# Side-chain replacements in a minibinder against a putative acyl-homoserine-lactone synthase

The target is a putative acyl-homoserine-lactone synthase from Magnetospira sp., or possibly one domain of it. Its binding site consists of β-strands and neighboring loops and helices.

Target sequence: MDVYEWDLEHSAHSEHDAFDTLYTIYCALFDGDEIVGTFRANRTDRPYLSAWAFPQLAGERPYPRRADIWEISRFGVLSKGRSERLAFLNYALMFHFAAKLGVTSLVATAEPSYERFLSQIGIETLRYGPPLIIGHTTSGKPIESLAGEIPISSQSGVRFERIMRSLHNVEISDASNVFGPARISA

Starting minibinder, 89 residues: GKLRGFMTARNVDGEEDVQPSYRIESDDDDDDEVTVIVVVRYRDKNGEERQKKFTFKLKVDDDVDEADIDAIVRVLVDYAVEQVRKLIR

Computed backbone of the complex, before any changes:
């Protein structure tokens, strides 16, 4: 998957992985007949990529295991030259669907630049540990990553509502059939 | 074009009146662009057999992974099926 420089040069995880399950949610942003943004979501009360592949990134806070907290992975914008606007819209779409699913927080591993971007647009995040080098790009550059979460339910202020309003010209539809036969709690 | 956001889960088989198929076209002369063609066969409101063709484009880098394309295709197929279901609802 071509994810522009801020995503897919994290060659530290397999694109053909065990976390594409029957319970996985997939989201896409289309511009006409072109798919221009994507992300994948998994509930954290099931096995998920960040906790399995990058346990070292949760140095002080454990990765969560709750049905109302979901991991985001494979977040990316697939169209060059429009990446900043499309990235903002892809985040807005992510928050929209998270709210629709009753998600209280989103978990991800990401480069620190993603954390800075979210801060700049007014979205509070929490780290699970310090950034660490987790690998290198194909060109040999170190890949620095951190694990953290975006609280969703507590972000109800003017900044979050502005992000949600950015979708006013986006036609949104949902064909998910989310059910978990493993809703059995301990 | 028109901006659309779409959410789906893994394709859940069992719908007998809507039948998708797909193919992938790439051109080594073209830059990093792949075309996915999805054809959805269905019965319309009058019971007539019809099909609708969807053509999708995506940009991929030289480091193309078969698993990446497979995941994208699943989303595209689900999108196409949902558009057809709206037509016959």
């Amino acid at each position: 998957m071509d994810v522009y420089e801020w995503d897919l040069e994290h060659s530290a995880h397999s694109e053909h992985d065990a976390f594409d399950t029957l319970y996985t949610i997939y989201c896409a942003l289309f511009d006409g007949d072109e798919i221009v943004g994507t992300f994948r979501a998994n509930r954290t009360d099931r096995p998920y990529l960040s906790a399995w592949a990058f346990p070292q990134l949760a140095g002080e806070r454990p990765y969560p295991r709750r049905a109302d907290i979901w991991e985001i992975s494979r977040f990316g914008v697939l169209s060059k030259g429009r990446s900043e606007r499309l990235a903002f819209l892809n985040y807005a779409l992510m928050f929209h669907f998270a709210a629709k699913l009753g998600v209280t927080s989103l978990v991800a591993t990401a480069e620190p630049s993603y954390e800075r971007f979210l801060s700049q647009i007014g979205i509070e995040t929490l780290r699970y540990g310090p950034p660490l080098i987790i690998g290198h790009t194909t060109s040999g550059k170190p890949i620095e990553s951190l694990a953290g979460e975006i609280p969703i339910s507590s972000q109800s202020g003017v900044r979050f509502e502005r992000i949600m309003r950015s979708l006013h010209n986006v036609e949104i539809s949902d064909a998910s059939n989310v059910f978990g036969p493993a809703r059995i709690s301990a | 074009g028109k901006l659309r956001g779409f959410m789906t889960a893994r394709n859940v088989d069992g719908e007998e009146d809507v039948q998708p198929s797909y193919r992938i076209e790439s051109d080594d002369d073209d830059d990093d662009e792949v075309t996915v063609i999805v054809v959805v066969r269905y019965r319309d409101k009058n019971g007539e057999e019809r099909q609708k063709k969807f053509t999708f484009k995506l940009k991929v880098d030289d480091d193309v992974d078969e698993a990446d394309i497979d995941a994208i295709v699943r989303v595209l197929v689900d999108y196409a099926v949902e558009q057809v279901r709206k037509l016959i609802r």

All structures and outcomes here are computed predictions, not measurements.

At the start, the binder's first strand makes backbone hydrogen bonds with two target segments, Y26–F30 and E171–A175. Its fourth strand and its helix rest against target residues including F30 and I35. Each candidate is built on and compared with the template, meaning the best design so far.

## 1. Candidate K2R/F6V

Problem: Suppose K2R/F6V is swapped in. Is that a predicted upgrade for binding?

Solution: No, a downgrade. In the template, binder loop residue K2 forms a salt bridge with target E171, and F6 in the first strand lies against target S173 and A175. The candidate cannot be placed reliably on the target. Valine may be too small to stand in for the ring, but this pair does not separate the two effects.

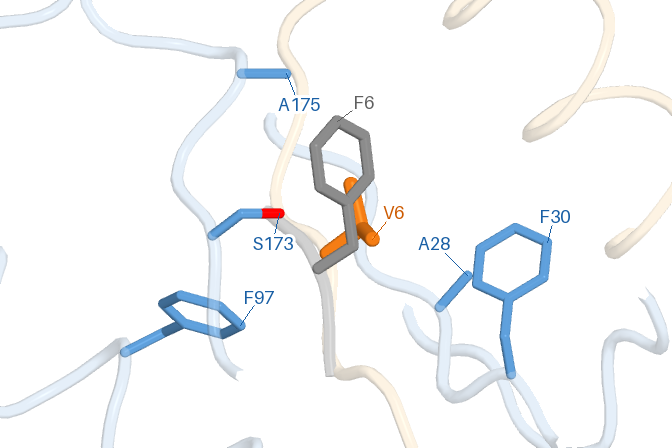
F6V near target A28, F30, S173 and A175, with the old side chain gray, the new one orange and target residues blue. Only one of the repeated predictions is pictured each time, with dashes for its possible hydrogen bonds; some don't hold up in repeat predictions, and the text doesn't count them.

## 2. Candidate G1S/L3I

Problem: Is predicted binding worse or better with G1S/L3I?

Solution: Better. At the binder's N-terminus, G1 hydrogen-bonds to target D31 through its backbone; serine also bonds to D31 and offers a hydroxyl. In the first strand, I3 keeps leucine's contacts with target D31 and V170 and adds the hydrophobic L29. Either replacement could account for the gain, which comes although binder R4 loses its salt bridge to target E171. Both enter the template.

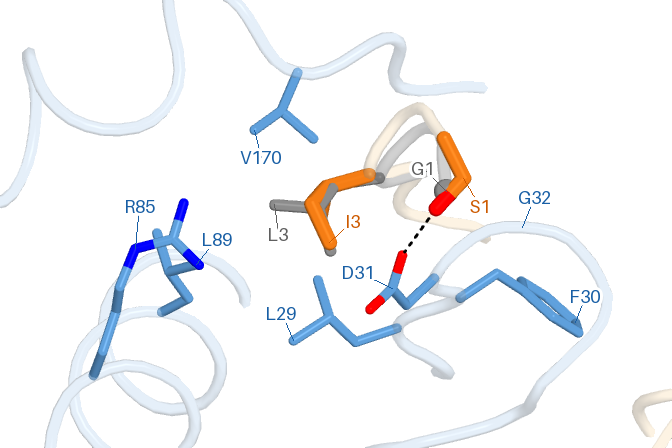
G1S/L3I beside target L29, D31 and V170.

## 3. Candidate A71F

Problem: Does A71F strengthen modelled binding?

Solution: Yes, greatly. A71, on the binder's helix, only grazes target R74, whereas phenylalanine reaches target Y26, T38, R40 and R74. The ring probably fills vacant space, where a tyrosine and the long arms of arginines offer good packing surfaces. The binder shifts and gives up some contacts, including the backbone bond from its I3 to target E171. A71F is carried forward.

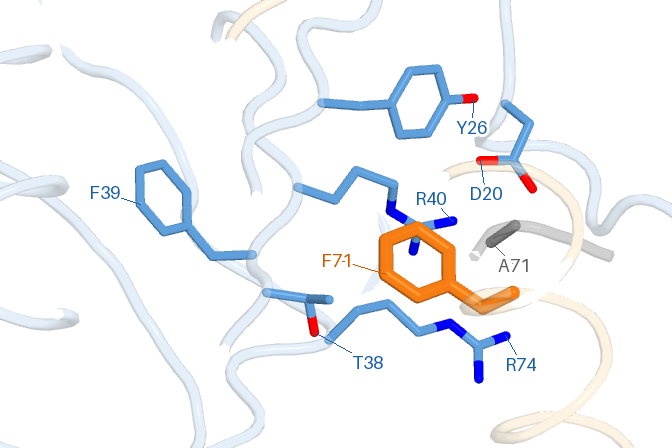
A71F among target Y26, T38, R40 and R74.

## 4. Candidate D63G

Problem: How is the D63G candidate expected to bind compared with the template?

Solution: About equally well. Binder loop residue D63 merely brushes target T138 and S139, and glycine makes no lasting contact. The carboxylate apparently contributes little, and the template stays as it is.

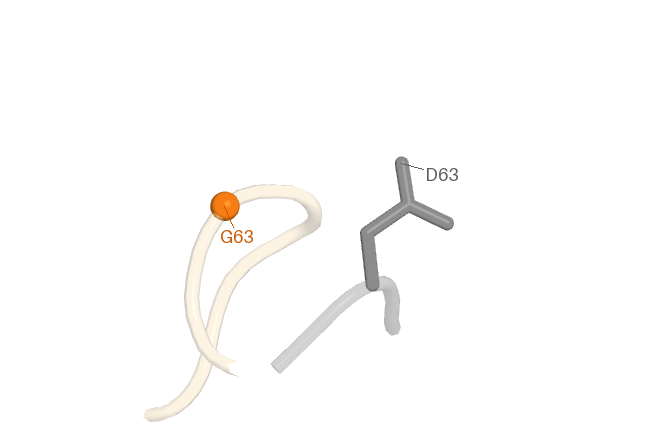
D63G with the old binder laid onto the new pose and no target residue close enough to draw.

## 5. Candidate T8S

Problem: Does T8S reduce predicted affinity?

Solution: No, it leaves it about as is. In the binder's first strand, serine loses threonine's packing against target A175 but retains the backbone hydrogen bond with target Y26. The missing methyl group seems dispensable. The template keeps T8.

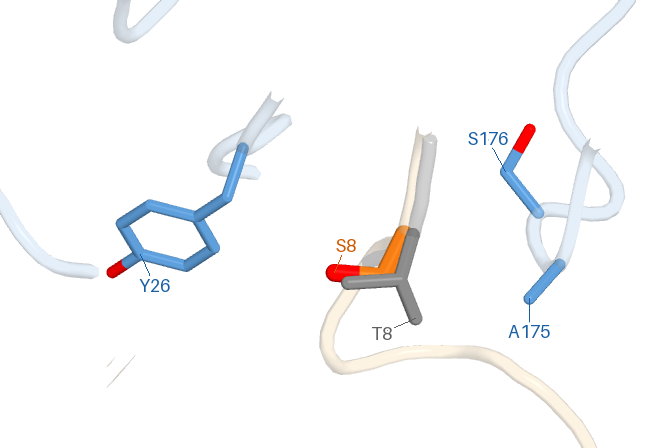
T8S near target Y26, A175 and S176.

## 6. Candidate S1N/F71L

Problem: Would swapping in S1N/F71L be an upgrade for modelled binding?

Solution: No, a downgrade. Binder N1 only skims target D31 and G32, without serine's hydrogen bond. On the helix, L71 still meets target Y26 and R74 but no longer T38 or R40. The pose shifts, and the binder's own R74 trades a salt bridge with target D20 for packing against Y26. Leucine plausibly fills the site less fully than a ring, though either replacement may be responsible.

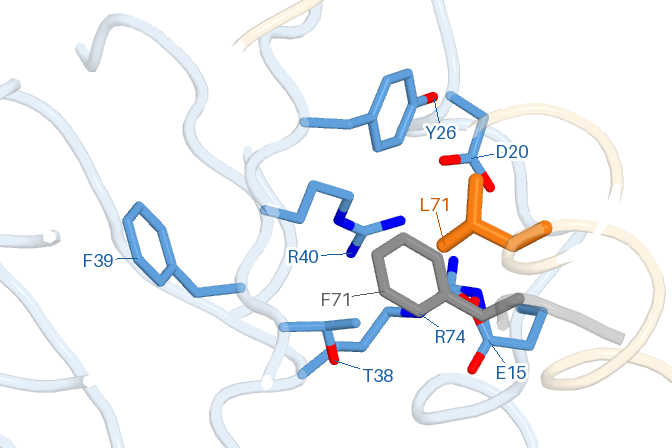
F71L among target Y26, T38, R40 and R74.

## 7. Candidate M7Q/V75Q

Problem: Is computed binding worse or better with M7Q/V75Q?

Solution: Far worse. The template's first-strand M7 nestles among target C27, H96, D174 and F179, and its helix residue V75 leans on target Y26. The candidate has no dependable pose from which to read new contacts. Polar amides are probably costly to bury in place of hydrophobic groups, but each position's share is unknown.

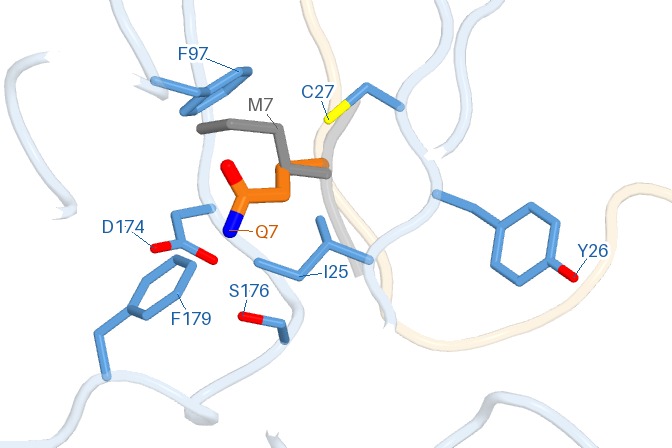
M7Q near target C27, F97, D174 and F179.

## 8. Candidate T8S/D13G

Problem: Does T8S/D13G strengthen predicted binding?

Solution: No, binding stays about the same. Binder S8 again keeps the backbone bond to target Y26 and lets go of A175. In a binder loop, glycine removes the contact between D13 and target H13. Neither lost contact appears important, and neither replacement is adopted.

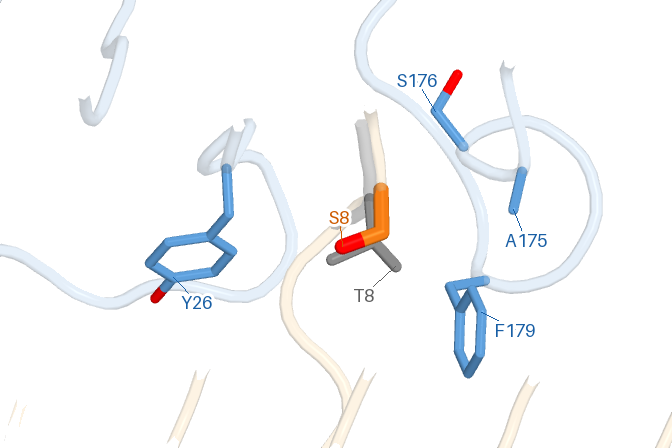
T8S beside target Y26, A175, S176 and F179.

## 9. Candidate P20M/R23L

Problem: How does modelled binding with P20M/R23L compare with the template's?

Solution: It is weaker. In the binder's second strand, P20 lightly touches target L8 and R23 lies against target E5; neither new residue holds a contact. Removing a positive charge near a glutamate may hurt, as may losing proline's constraint on the backbone, but these sparse contacts do not settle the cause.

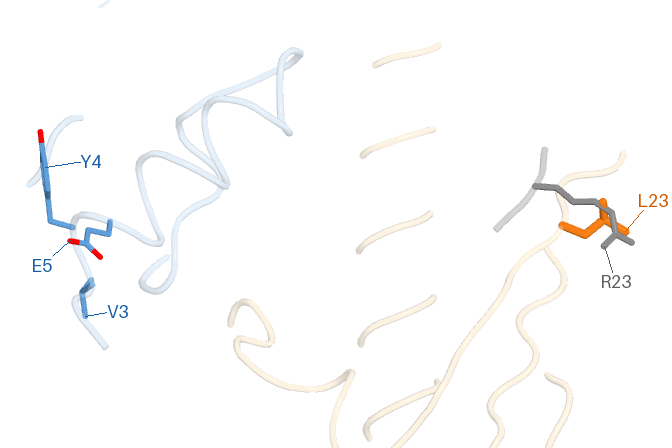
R23L near target V3, Y4 and E5.

## 10. Candidate G5Q/A67G

Problem: Does G5Q/A67G reduce expected affinity?

Solution: Yes, sharply. Binder Q5 keeps glycine's first-strand backbone bonds with target E171 and S173 and adds contacts with C27, L93 and I172. On the helix, G67 makes a backbone hydrogen bond to target R74, which alanine only grazes. Meanwhile, binder R10 loses its hold on target T21 and T24. Glutamine may crowd a tight, largely hydrophobic spot, and glycine may loosen the helix. Added contacts do not guarantee a better fit.

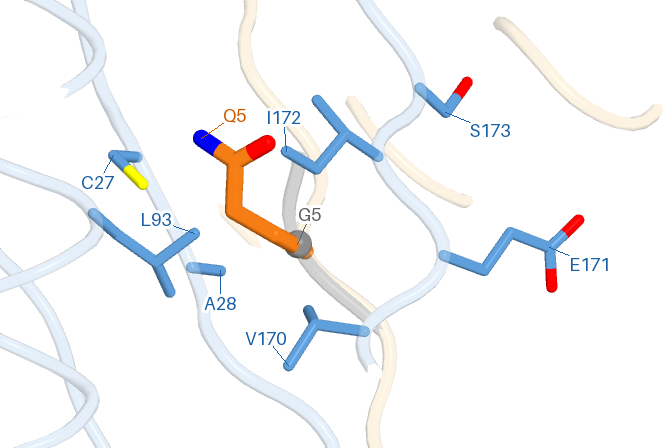
G5Q among target C27, L93 and I172.

## 11. Candidate D28N/F56V

Problem: Suppose the binder receives D28N/F56V. Is that a predicted upgrade?

Solution: No, a large downgrade. F56, in the binder's fourth strand, rests against target F30, while valine meets I35 instead. Binder loop residue D28 has just a glancing contact with target M1, which asparagine lacks. Lost ring-to-ring packing is the likelier cause, although F56V is not tested alone.

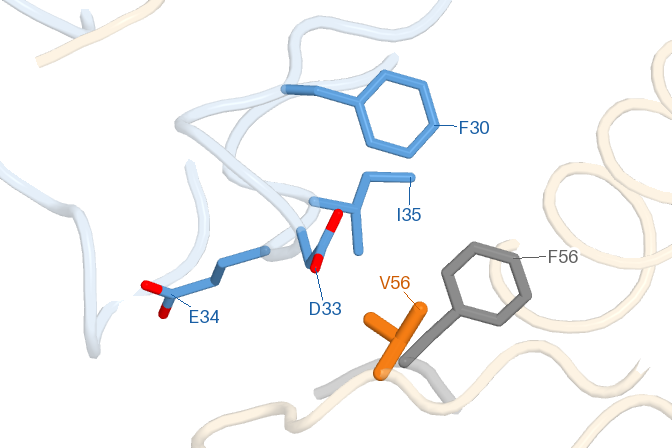
F56V beside target F30 and I35.

## 12. Candidate F6L/K86R

Problem: Is predicted binding worse or better with F6L/K86R?

Solution: Far worse. Binder F6 pairs its backbone with target A28 and contacts A175, while helix residue K86 scarcely reaches target S173. No trustworthy pose emerges, just as with the candidate containing F6V. That parallel suggests position 6 needs more than an aliphatic side chain, though both candidates carry a second replacement.

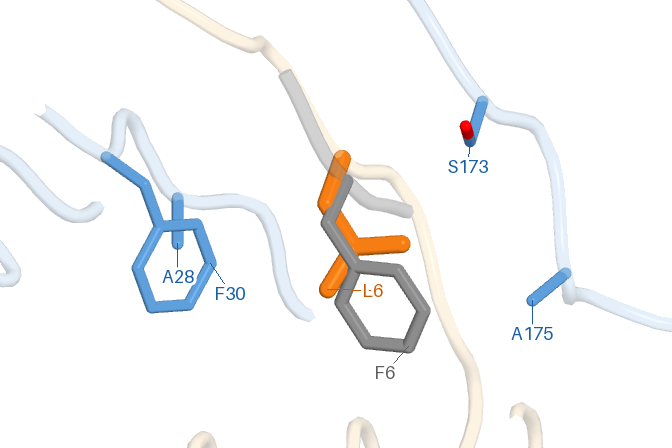
F6L near target A28, F30, S173 and A175.

## 13. Candidate K2R

Problem: Does K2R alone strengthen computed binding?

Solution: No, binding is essentially unchanged. Arginine preserves this binder loop position's charge and its backbone bond with target G32. This points to F6V as the trouble in candidate 1, with the caveat that the template has since changed. K2 remains.

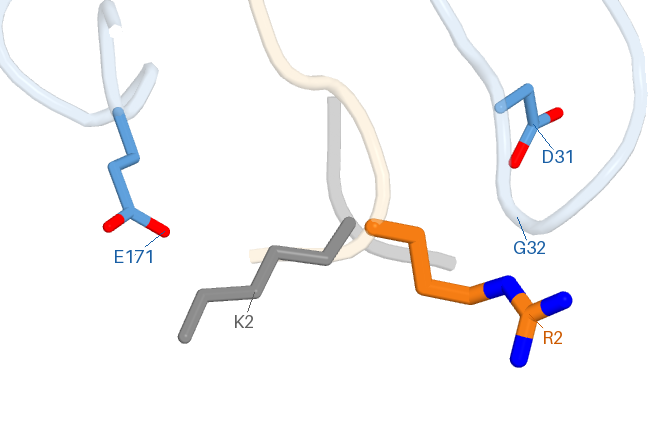
K2R near target D31, G32 and E171.

## 14. Candidate K59H/A67S

Problem: How is the K59H/A67S candidate predicted to bind relative to the template?

Solution: More tightly. In the binder's fourth strand, K59 hardly meets target E34 and L78, whereas histidine settles against target loop residues S79 and K80. On the helix, S67 turns alanine's faint contact with target R74 into a hydrogen bond. The binder's own R74 loses its salt bridge to target D20.

A mostly neutral ring may suit the neighborhood of target K80 better than another lysine does, and a hydroxyl is a natural partner for arginine. Neither can be credited separately, and both join the template.

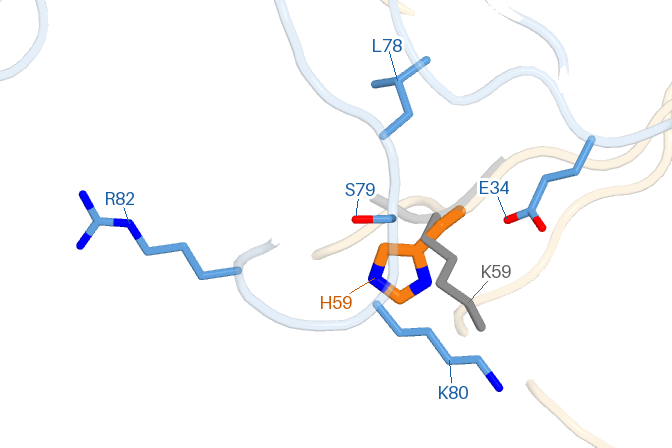
K59H beside target E34, L78, S79 and K80.

## 15. Candidate L58Y/K86L

Problem: Does L58Y/K86L reduce modelled affinity?

Solution: Yes, it does. Fourth-strand L58 only brushes target E34 and I35, while tyrosine presses against I35 and L78. On the binder's helix, K86 hydrogen-bonds to target S173 in this template, and leucine makes no stable contact. Binder V75 also parts from target Y26. The cost could come from the missing bond or from tyrosine's bulk disturbing nearby packing.

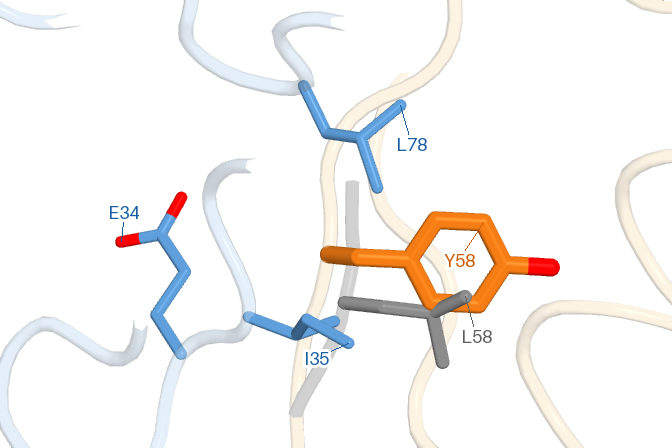
L58Y near target E34, I35 and L78.

## 16. Candidate K57P

Problem: Would swapping in K57P upgrade predicted binding?

Solution: No, it is a downgrade. K57, in the binder's fourth strand, forms backbone hydrogen bonds with target D33 and I35. Proline touches D33 and E34 but makes neither bond. It has no amide hydrogen to donate and restricts backbone shape, which likely spoils the strand pairing.

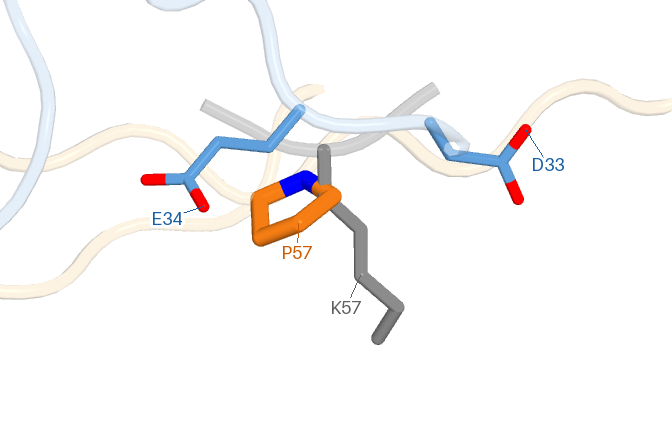
K57P beside target D33 and E34.

## 17. Candidate D63G

Problem: Is expected binding worse or better with D63G on the current template?

Solution: Neither; it is about the same. This binder loop position has no persistent target contact as either aspartate or glycine, consistent with candidate 4. The template keeps D63.

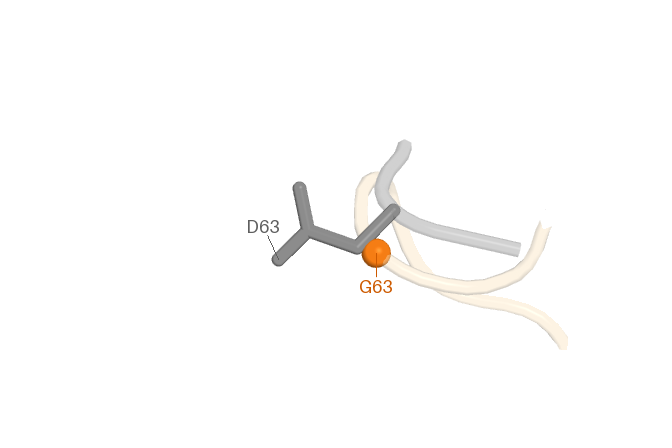
D63G, with no target residue near enough to draw.

## The final design and what the target favors

Candidate 14 is the best overall. It carries G1S/L3I/K59H/A67S/A71F, has a confidently modelled interface and is predicted to bind far better than the starting design.

Final sequence: SKIRGFMTARNVDGEEDVQPSYRIESDDDDDDEVTVIVVVRYRDKNGEERQKKFTFKLHVDDDVDESDIDFIVRVLVDYAVEQVRKLIR

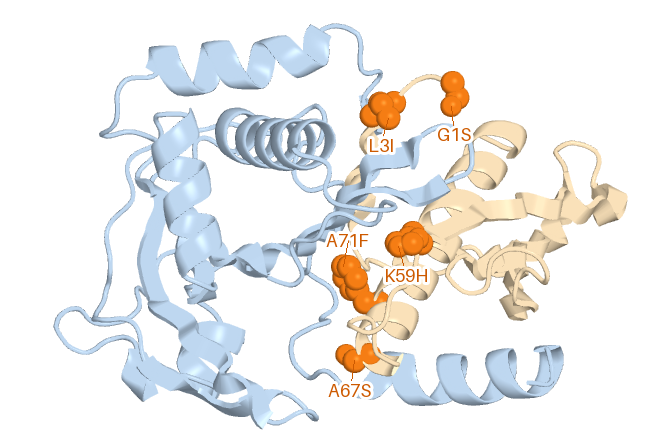
The whole final complex, with the target pale blue, the binder pale orange and side chains that differ from the start as orange spheres.

The predictions favor a binder anchored by backbone pairing, with its residues 4–8 bonded to target Y26–F30 and E171–A175, and its K57 to target D33 and I35. Along the first strand, they favor glycine at 5, an aromatic ring at 6 and hydrophobic methionine at 7, though each preference is inferred from paired replacements.

The clearest side-chain preference is for phenylalanine at binder position 71, against target Y26, T38, R40 and R74. Binder F56, I72, V75, L76 and Y79 extend the hydrophobic cover over target Y26, F30 and I35. At the edges, binder S1 and I3 are favored together, as are H59 and S67, each pair combining a small hydrogen-bonding group with a packing side chain.

The predictions are largely indifferent to K2R, T8S, D13G and D63G. They argue against proline at binder position 57 and, less certainly, against smaller aliphatic groups at 6, 56 or 71, glutamine at 5, 7 or 75, and the pairs P20M/R23L and L58Y/K86L.